Student: The target is a bacterial RNA-binding S4 domain-containing protein: MPTPGRAITLNSPTISLAQALKKAGIATTGGQGKHMVREGLIEVNGAVVILPGATLSPGDRFGPKGEEPWVVQA

The starting nanobody, numbered sequentially along its chain, is: EVQLVESGGGLVQPGGSLRLSCAASGFTISSNAMHWVRQAPGKGLEWIGRINSDGDTLYAPSLKSLVTISRDNSKNTLYLQMNSLRAEDTATYYCVRPDTDSEDENDYHWGQGTTVTVSS

Here is the predicted structure of the unmutated complex.
């Protein structure tokens, strides 16, 4: 089953997009997360982002295109 | 050497159509995901869509009914067809692909861009 709940909680001030995908369970590895981003499959705050190292902060929303987003929480 | 050269930009009236081209050299365009992005004056980059190596396309939701990405593998050329153009489509348009040989995961190969101006 996919991870329920639409949030990830950070141990640090920020997280990279690829790592956020792994932490949310959207990707099983960092490499899968990077691939998903480079394929244009991932949105941040309603827009597709193609940079796997993009920095997310608390309050940012992210996830697969066309799905309910996850929220980054402190 | 990887090169991407966009062309086909120009002045067009609202409601018009335009096809942009992106000529690729140094790699085979069907081997990579290829993206179109644009930047309006004074604005950030906006992702338009992509065609992957399998030929599957994805588009920004707001543009899905207005744009079509295609390619001609025999000419190693990527296309962006734009219809029903509006003033807000005024931008410089770029084709980009991931730089898979770079250790920086954020590196992309970029063309120089082609400018589209939508004005009456």
């Amino acid at each position: 089953m996919p991870t329920p709940g639409r949030a990830i909680t950070l141990n640090s001030p920020t997280i990279s997009l690829a790592q956020a995908l792994k932490k949310a369970g959207i990707a099983t590895t960092g490499g899968q997360g990077k691939h998903m981003v480079r394929e244009g499959l991932i949105e941040v705050n309603g827009a597709v982002v193609i940079l796997p190292g993009a920095t997310l902060s608390p309050g940012d929303r992210f996830g697969p295109k066309g799905e309910e987003p996850w929220v980054v929480q402190a | 050497e990887v090169q991407l050269v966009e062309s086909g930009g120009g002045l067009v009236q609202p409601g018009g159509s335009l096809r942009l081209s992106c000529a690729a050299s140094g790699f085979t365009i069907s081997s990579n995901a290829m993206h179109w992005v644009r930047q309006a004056p004074g604005k950030g980059l906006e992702w338009i869509g992509r065609i992957n190596s399998d030929g599957d396309t994805l588009y920004a939701p707001s543009l899905k009914s207005l744009v079509t990405i295609s390619r001609d593998n025999s000419k190693n050329t990527l296309y962006l067809q734009m219809n029903s153009l509006r003033a807000e489509d005024t931008a410089t348009y770029y084709c980009v692909r991931p730089d898979t040989d770079s250790e920086d995961e954020n590196d992309y190969h970029w063309g120089q861009g082609t400018t589209v101006t939508v004005s009456s």

Tutor: Every structure and binding outcome here comes from prediction, and none from measurement.

Student: Binder Tyr108 lies against target Ile50 and Leu51 and hydrogen-bonds to the Ile50 backbone. Does Tyr108 to Trp leave binding unchanged?

Tutor: No, predicted binding goes down, and no reliable complex emerges. The larger ring probably cannot reproduce tyrosine's fit. The starting sequence remains the working design.

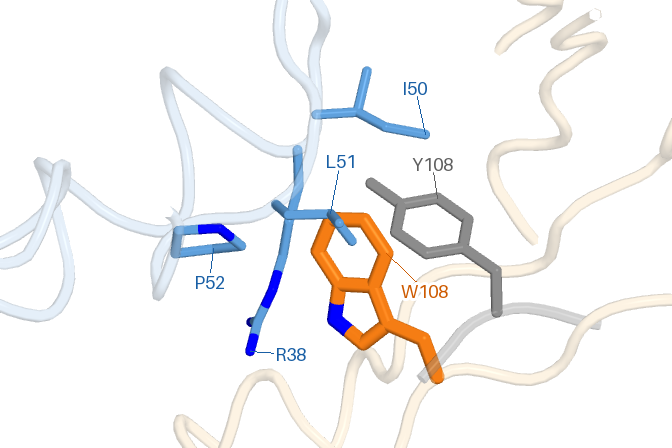
Tyr108 to Trp near target Ile50 and Leu51, with the old side chain gray, the new one orange and target residues blue. Only one of the repeated predictions is pictured each time, with dashes for its possible hydrogen bonds; the description keeps to bonds found in a majority of the models.

Student: Binder His35 hydrogen-bonds to the target's Arg38 backbone and touches its Ile50. Would His35 to Ala be an upgrade?

Tutor: No, a predicted downgrade, with the binder's placement uncertain. Alanine's side chain cannot hydrogen-bond and likely leaves a gap.

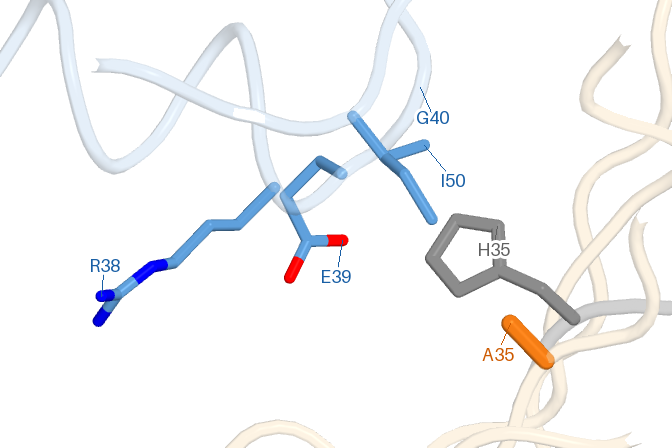
His35 to Ala near target Arg38 and Ile50.

Student: Binder Asn52 only grazes target Glu39. Evaluate the effect of Asn52 to Trp on affinity.

Tutor: Predicted affinity decreases, and no convincing binding mode appears. There may be too little room for tryptophan.

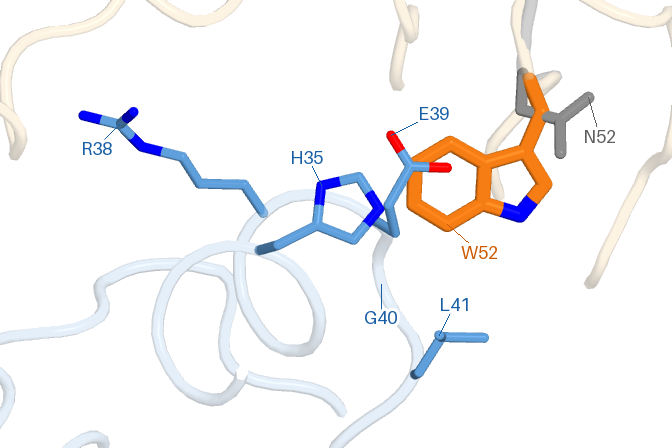
Asn52 to Trp, laid onto the earlier design's pose, near target Glu39 and Leu41.

Student: Binder Glu105 rests on target Pro52 and Gly53, hydrogen-bonds to the Gly53 backbone, and bonds through its own backbone to target Arg38. What would you expect from Glu105 to Arg?

Tutor: Expect weaker binding, likely. The complex becomes uncertain, perhaps because target Lys34 and Arg38 repel another positive charge.

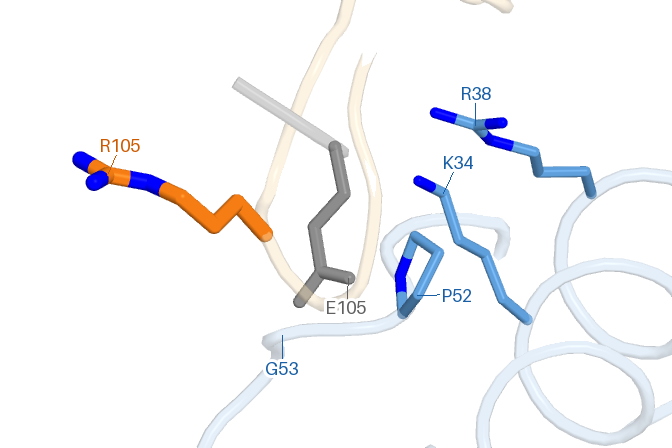
Glu105 to Arg near target Lys34, Arg38, Pro52 and Gly53.

Student: Binder Arg50 forms a salt bridge with target Glu39 and hydrogen-bonds to its backbone. Tell me whether Arg50 to His affects binding.

Tutor: It seems to: modelled binding weakens, without a dependable pose. Histidine, shorter and mostly neutral, probably cannot replace those interactions.

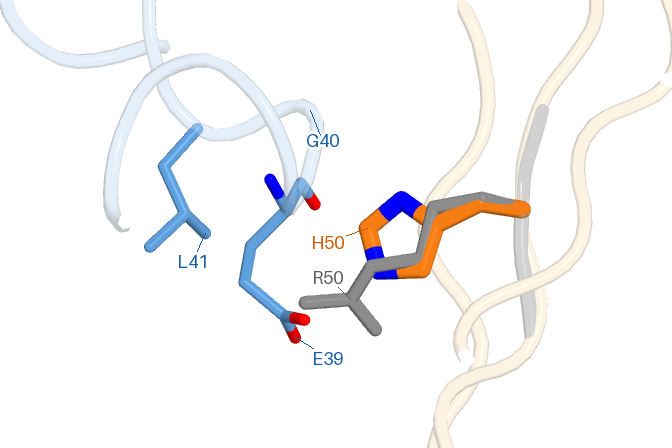
Arg50 to His, laid onto the earlier design's pose, near target Glu39.

Student: Binder Asp107 has no consistent target contact. Does Asp107 to Ala leave binding unchanged?

Tutor: No, predicted binding goes up. Alanine makes no lasting contact either, so contacts don't explain the gain. Ala107 joins the working design.

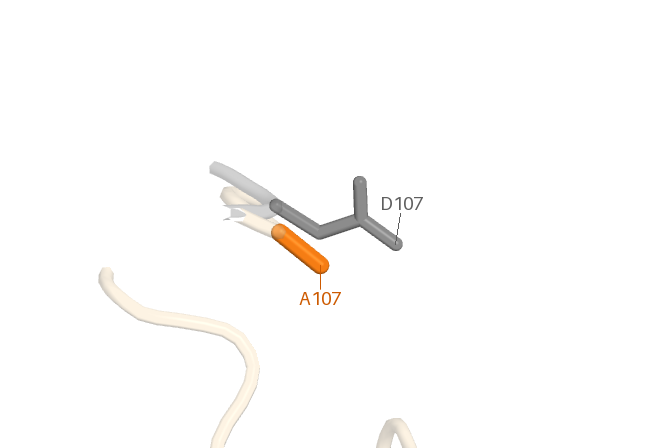
Asp107 to Ala, with no target residue close enough to draw.

Student: Binder Ala33 brushes target Arg38 and Glu39. Binder Glu105 now forms a salt bridge with target Lys34, while still contacting Arg38, Pro52 and Gly53. Would Ala33 to Arg with Glu105 to Gln be an upgrade?

Tutor: No, a large predicted downgrade, with no trustworthy complex. Losing an acid and adding a base may both suit this positive patch poorly, but their effects can't be separated.

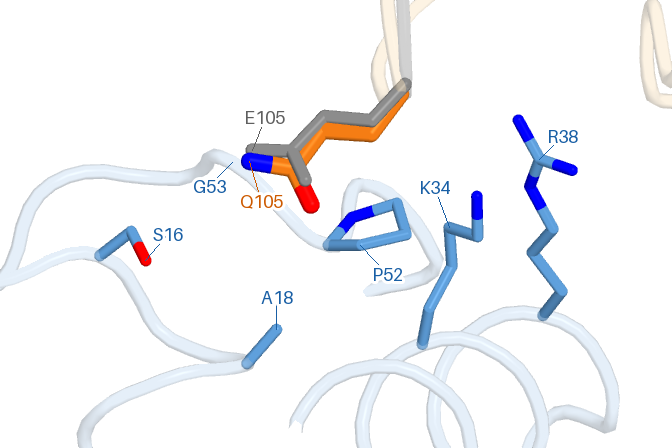
Glu105 to Gln near target Lys34, Arg38, Pro52 and Gly53.

Student: Starting from that same glutamate, paired with target Lys34, evaluate Glu105 to Asp.

Tutor: Computed affinity increases, and Asp105 is kept. It gives up target Pro52 and Gly53 but forms salt bridges with both Lys34 and Arg38, retaining the backbone hydrogen bond. The shorter acid may place its charge better in this setting.

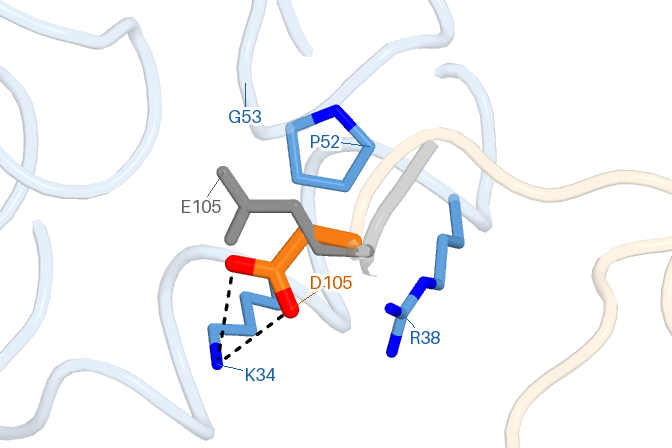
Glu105 to Asp near target Lys34 and Arg38.

Student: Binder Ala33 scarcely reaches target Arg38 and Glu39. What would you expect from Ala33 to Val?

Tutor: Expect stronger binding, probably. Valine settles against target Glu39, apparently filling a small gap. It is carried forward.

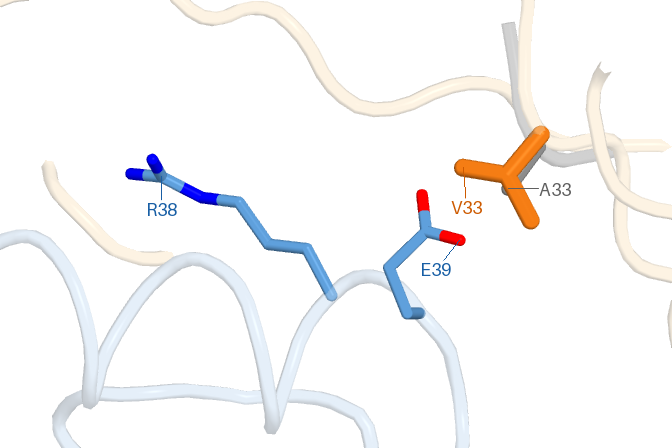
Ala33 to Val near target Arg38 and Glu39.

Student: Binder Asp56 has no regular partner on the target. Tell me whether Asp56 to Val affects binding.

Tutor: It doesn't appear to in the predictions. Valine finds no partner either, and the working design keeps Asp56.

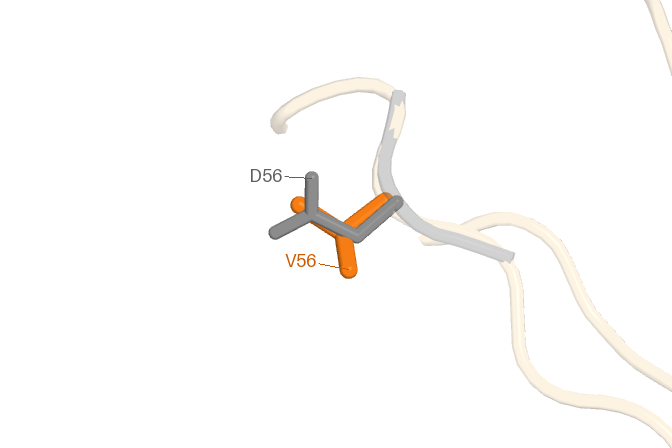
Asp56 to Val, with no target residue close enough to draw.

Student: Binder Asn52 skims target Glu39, and binder Thr100 leans on target Arg38. Does Asn52 to Ser with Thr100 to Tyr leave binding unchanged?

Tutor: No, predicted binding goes up, and both enter the working design. Each new residue touches its predecessor's partner only lightly, so contacts offer no explanation, and neither substitution can be credited alone.

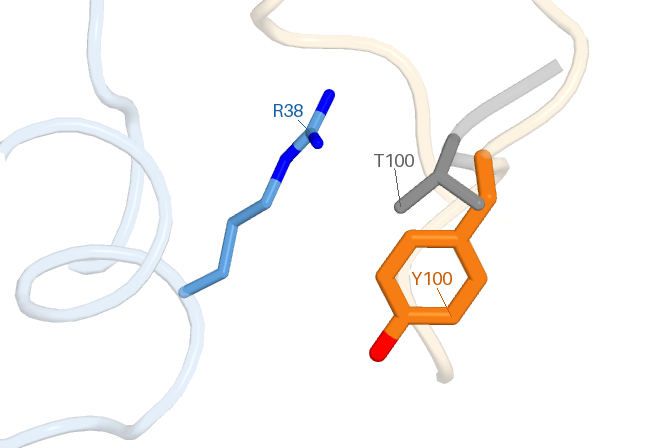
Thr100 to Tyr near target Arg38.

Student: Binder Glu103 lacks a stable contact, while Tyr108 holds target Ile50 and Leu51. Suppose someone combines Glu103 to Asp with Tyr108 to Met. Is that an upgrade?

Tutor: No, a modelled downgrade. Asp103 stays unengaged. Met108 keeps the packing but loses the hydrogen bond to target Ile50, which also loses contact with binder Trp47. Those losses may be responsible, though this pair alone can't establish that.

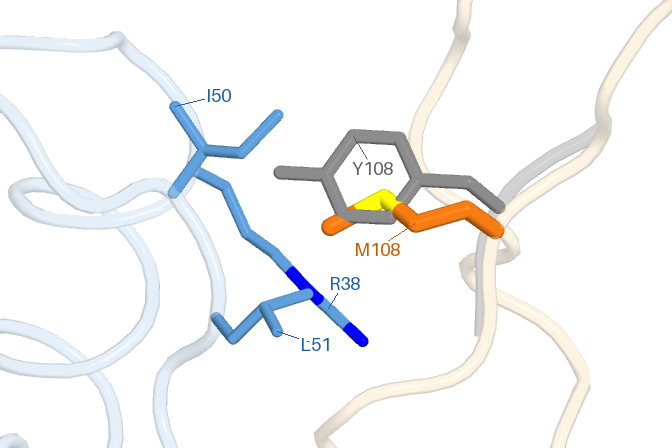
Tyr108 to Met near target Ile50 and Leu51.

Student: The backbone of binder Tyr59 hydrogen-bonds to target Lys65, and binder Pro98 sits against target Arg38. Evaluate Tyr59 to His with Pro98 to Leu.

Tutor: Predicted affinity decreases sharply. His59 hardly reaches Lys65, while Leu98 still meets Arg38. Binder Arg50 gains a salt bridge with target Glu39, but binder Trp47 loses target Ile50. Weaker contacts or the loss of proline's rigidity could be responsible.

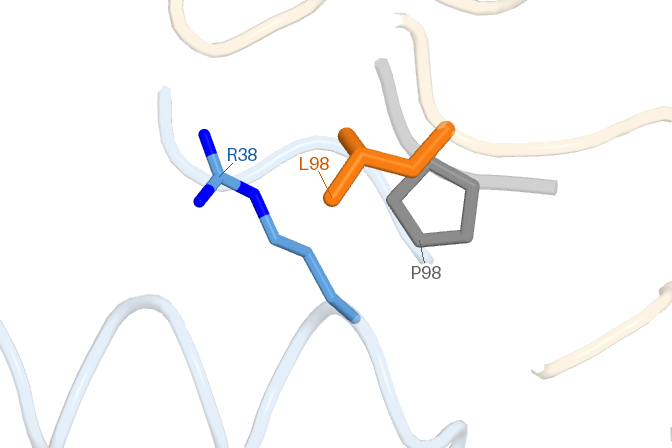
Pro98 to Leu near target Arg38.

Student: Binder Val33 touches target Glu39. Binder Asn106 nestles against target Leu51 and Gly53, hydrogen-bonding to the Gly53 backbone. What would you expect from Val33 to Lys with Asn106 to Trp?

Tutor: Expect much weaker binding. No reliable arrangement emerges, and either larger side chain might crowd the interface.

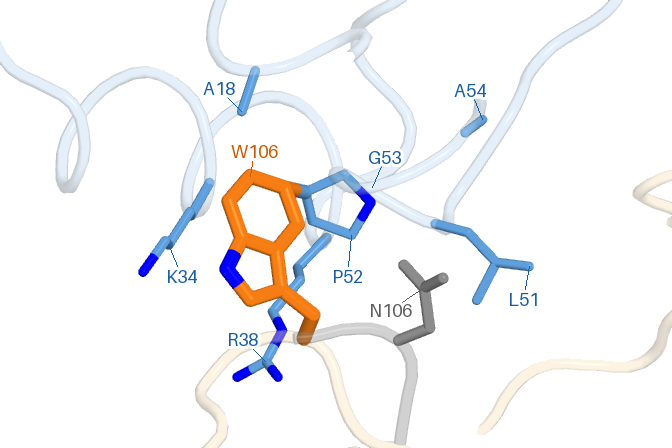
Asn106 to Trp near target Leu51, Pro52 and Gly53.

Student: With binder Asn106 still against target Leu51 and Gly53, tell me whether Asn106 to Tyr alone affects binding.

Tutor: It seems to: predicted binding weakens greatly, leaving the pose uncertain. An aromatic ring probably cannot fit where asparagine approaches the target backbone.

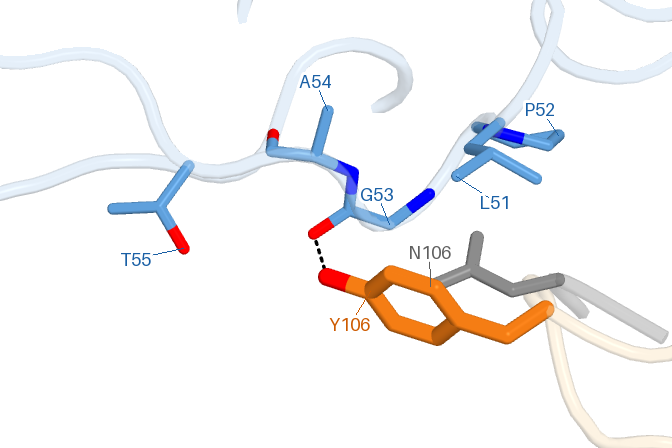
Asn106 to Tyr near target Leu51, Gly53 and Ala54.

Student: Binder Asp105 now has its salt bridge and packing only with target Lys34, plus its backbone bond to target Arg38. Does Asp105 to Glu leave binding unchanged?

Tutor: Yes, predicted binding is about unchanged. Glutamate keeps the backbone bond and trades Lys34 for target Pro52 and Gly53, while binder Asn106 loses its packing against Gly53. Aspartate's earlier advantage may depend on the surrounding sequence. Asp105 stays.

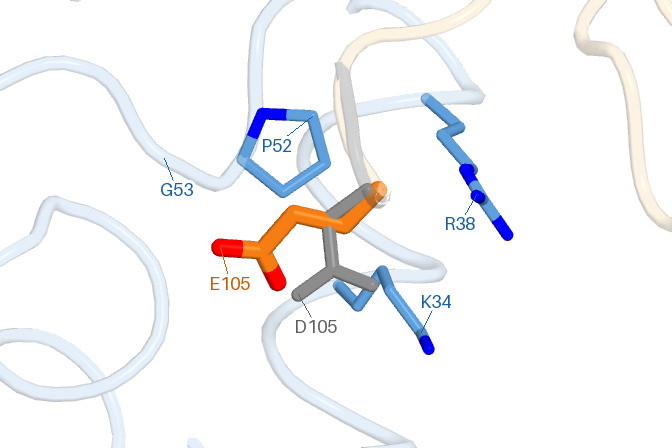
Asp105 to Glu near target Lys34, Arg38, Pro52 and Gly53.

Student: Binder Pro98 rests against target Arg38. Would Pro98 to Asp be an upgrade?

Tutor: No, a large predicted downgrade, with no credible complex. Proline's shape and its restraint on the CDR3 loop likely matter more than offering arginine an opposite charge.

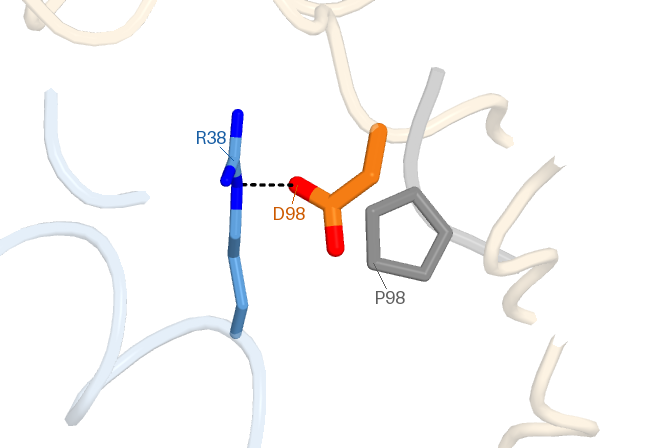
Pro98 to Asp near target Arg38.

Student: Binder Tyr108 still contacts target Ile50 and Leu51 and bonds to the Ile50 backbone. Evaluate Tyr108 to Met alone.

Tutor: Computed affinity decreases. Methionine again keeps the packing without the hydrogen bond, and binder Trp47 loses target Ile50, although binder Tyr100 now presses against target Arg38. This substitution could therefore account for the earlier loss alongside Glu103 to Asp.

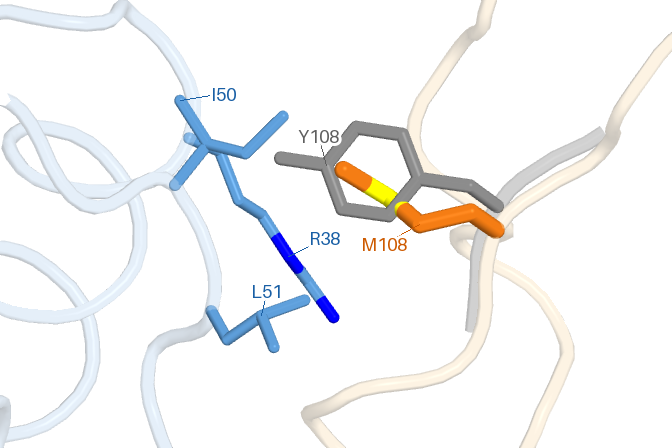
Tyr108 to Met near target Arg38, Ile50 and Leu51.

Student: Which variant ranks highest overall?

Tutor: The working design carrying Ala33 to Val, Asn52 to Ser, Thr100 to Tyr, Glu105 to Asp and Asp107 to Ala. It has a confidently modelled interface and is predicted to bind far better than the start: EVQLVESGGGLVQPGGSLRLSCAASGFTISSNVMHWVRQAPGKGLEWIGRISSDGDTLYAPSLKSLVTISRDNSKNTLYLQMNSLRAEDTATYYCVRPDYDSEDDNAYHWGQGTTVTVSS

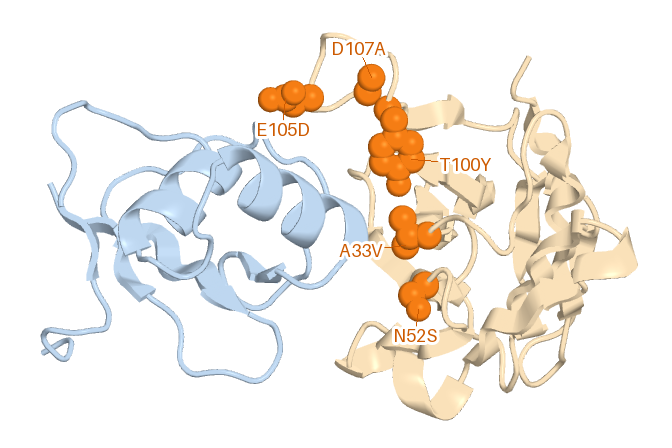
The whole final complex, with the target pale blue, the binder pale orange and side chains that differ from the start as orange spheres.

Student: What does this target want from a binder?

Tutor: The predictions favor side chains that hydrogen-bond to its backbone: binder His35, Arg50, Asn106 and Tyr108 reach target Arg38, Glu39, Gly53 and Ile50, respectively. They also favor an acid at binder position 105, near target Lys34 and Arg38, proline at 98 against target Arg38, and compact valine at 33 against target Glu39. Binder Trp47 covers target Val48 and Ile50, and binder Leu58 and Tyr59 meet target Lys65, though no variant isolates their contributions. The binder's Ala107, and Ser52 together with Tyr100, are favored for less clear reasons.

In the binder, the predictions argue against bulky aromatics at 52 or 106, positive charge at 105, an acid at 98, and any trade of Tyr108's hydrogen bond for hydrophobic packing alone.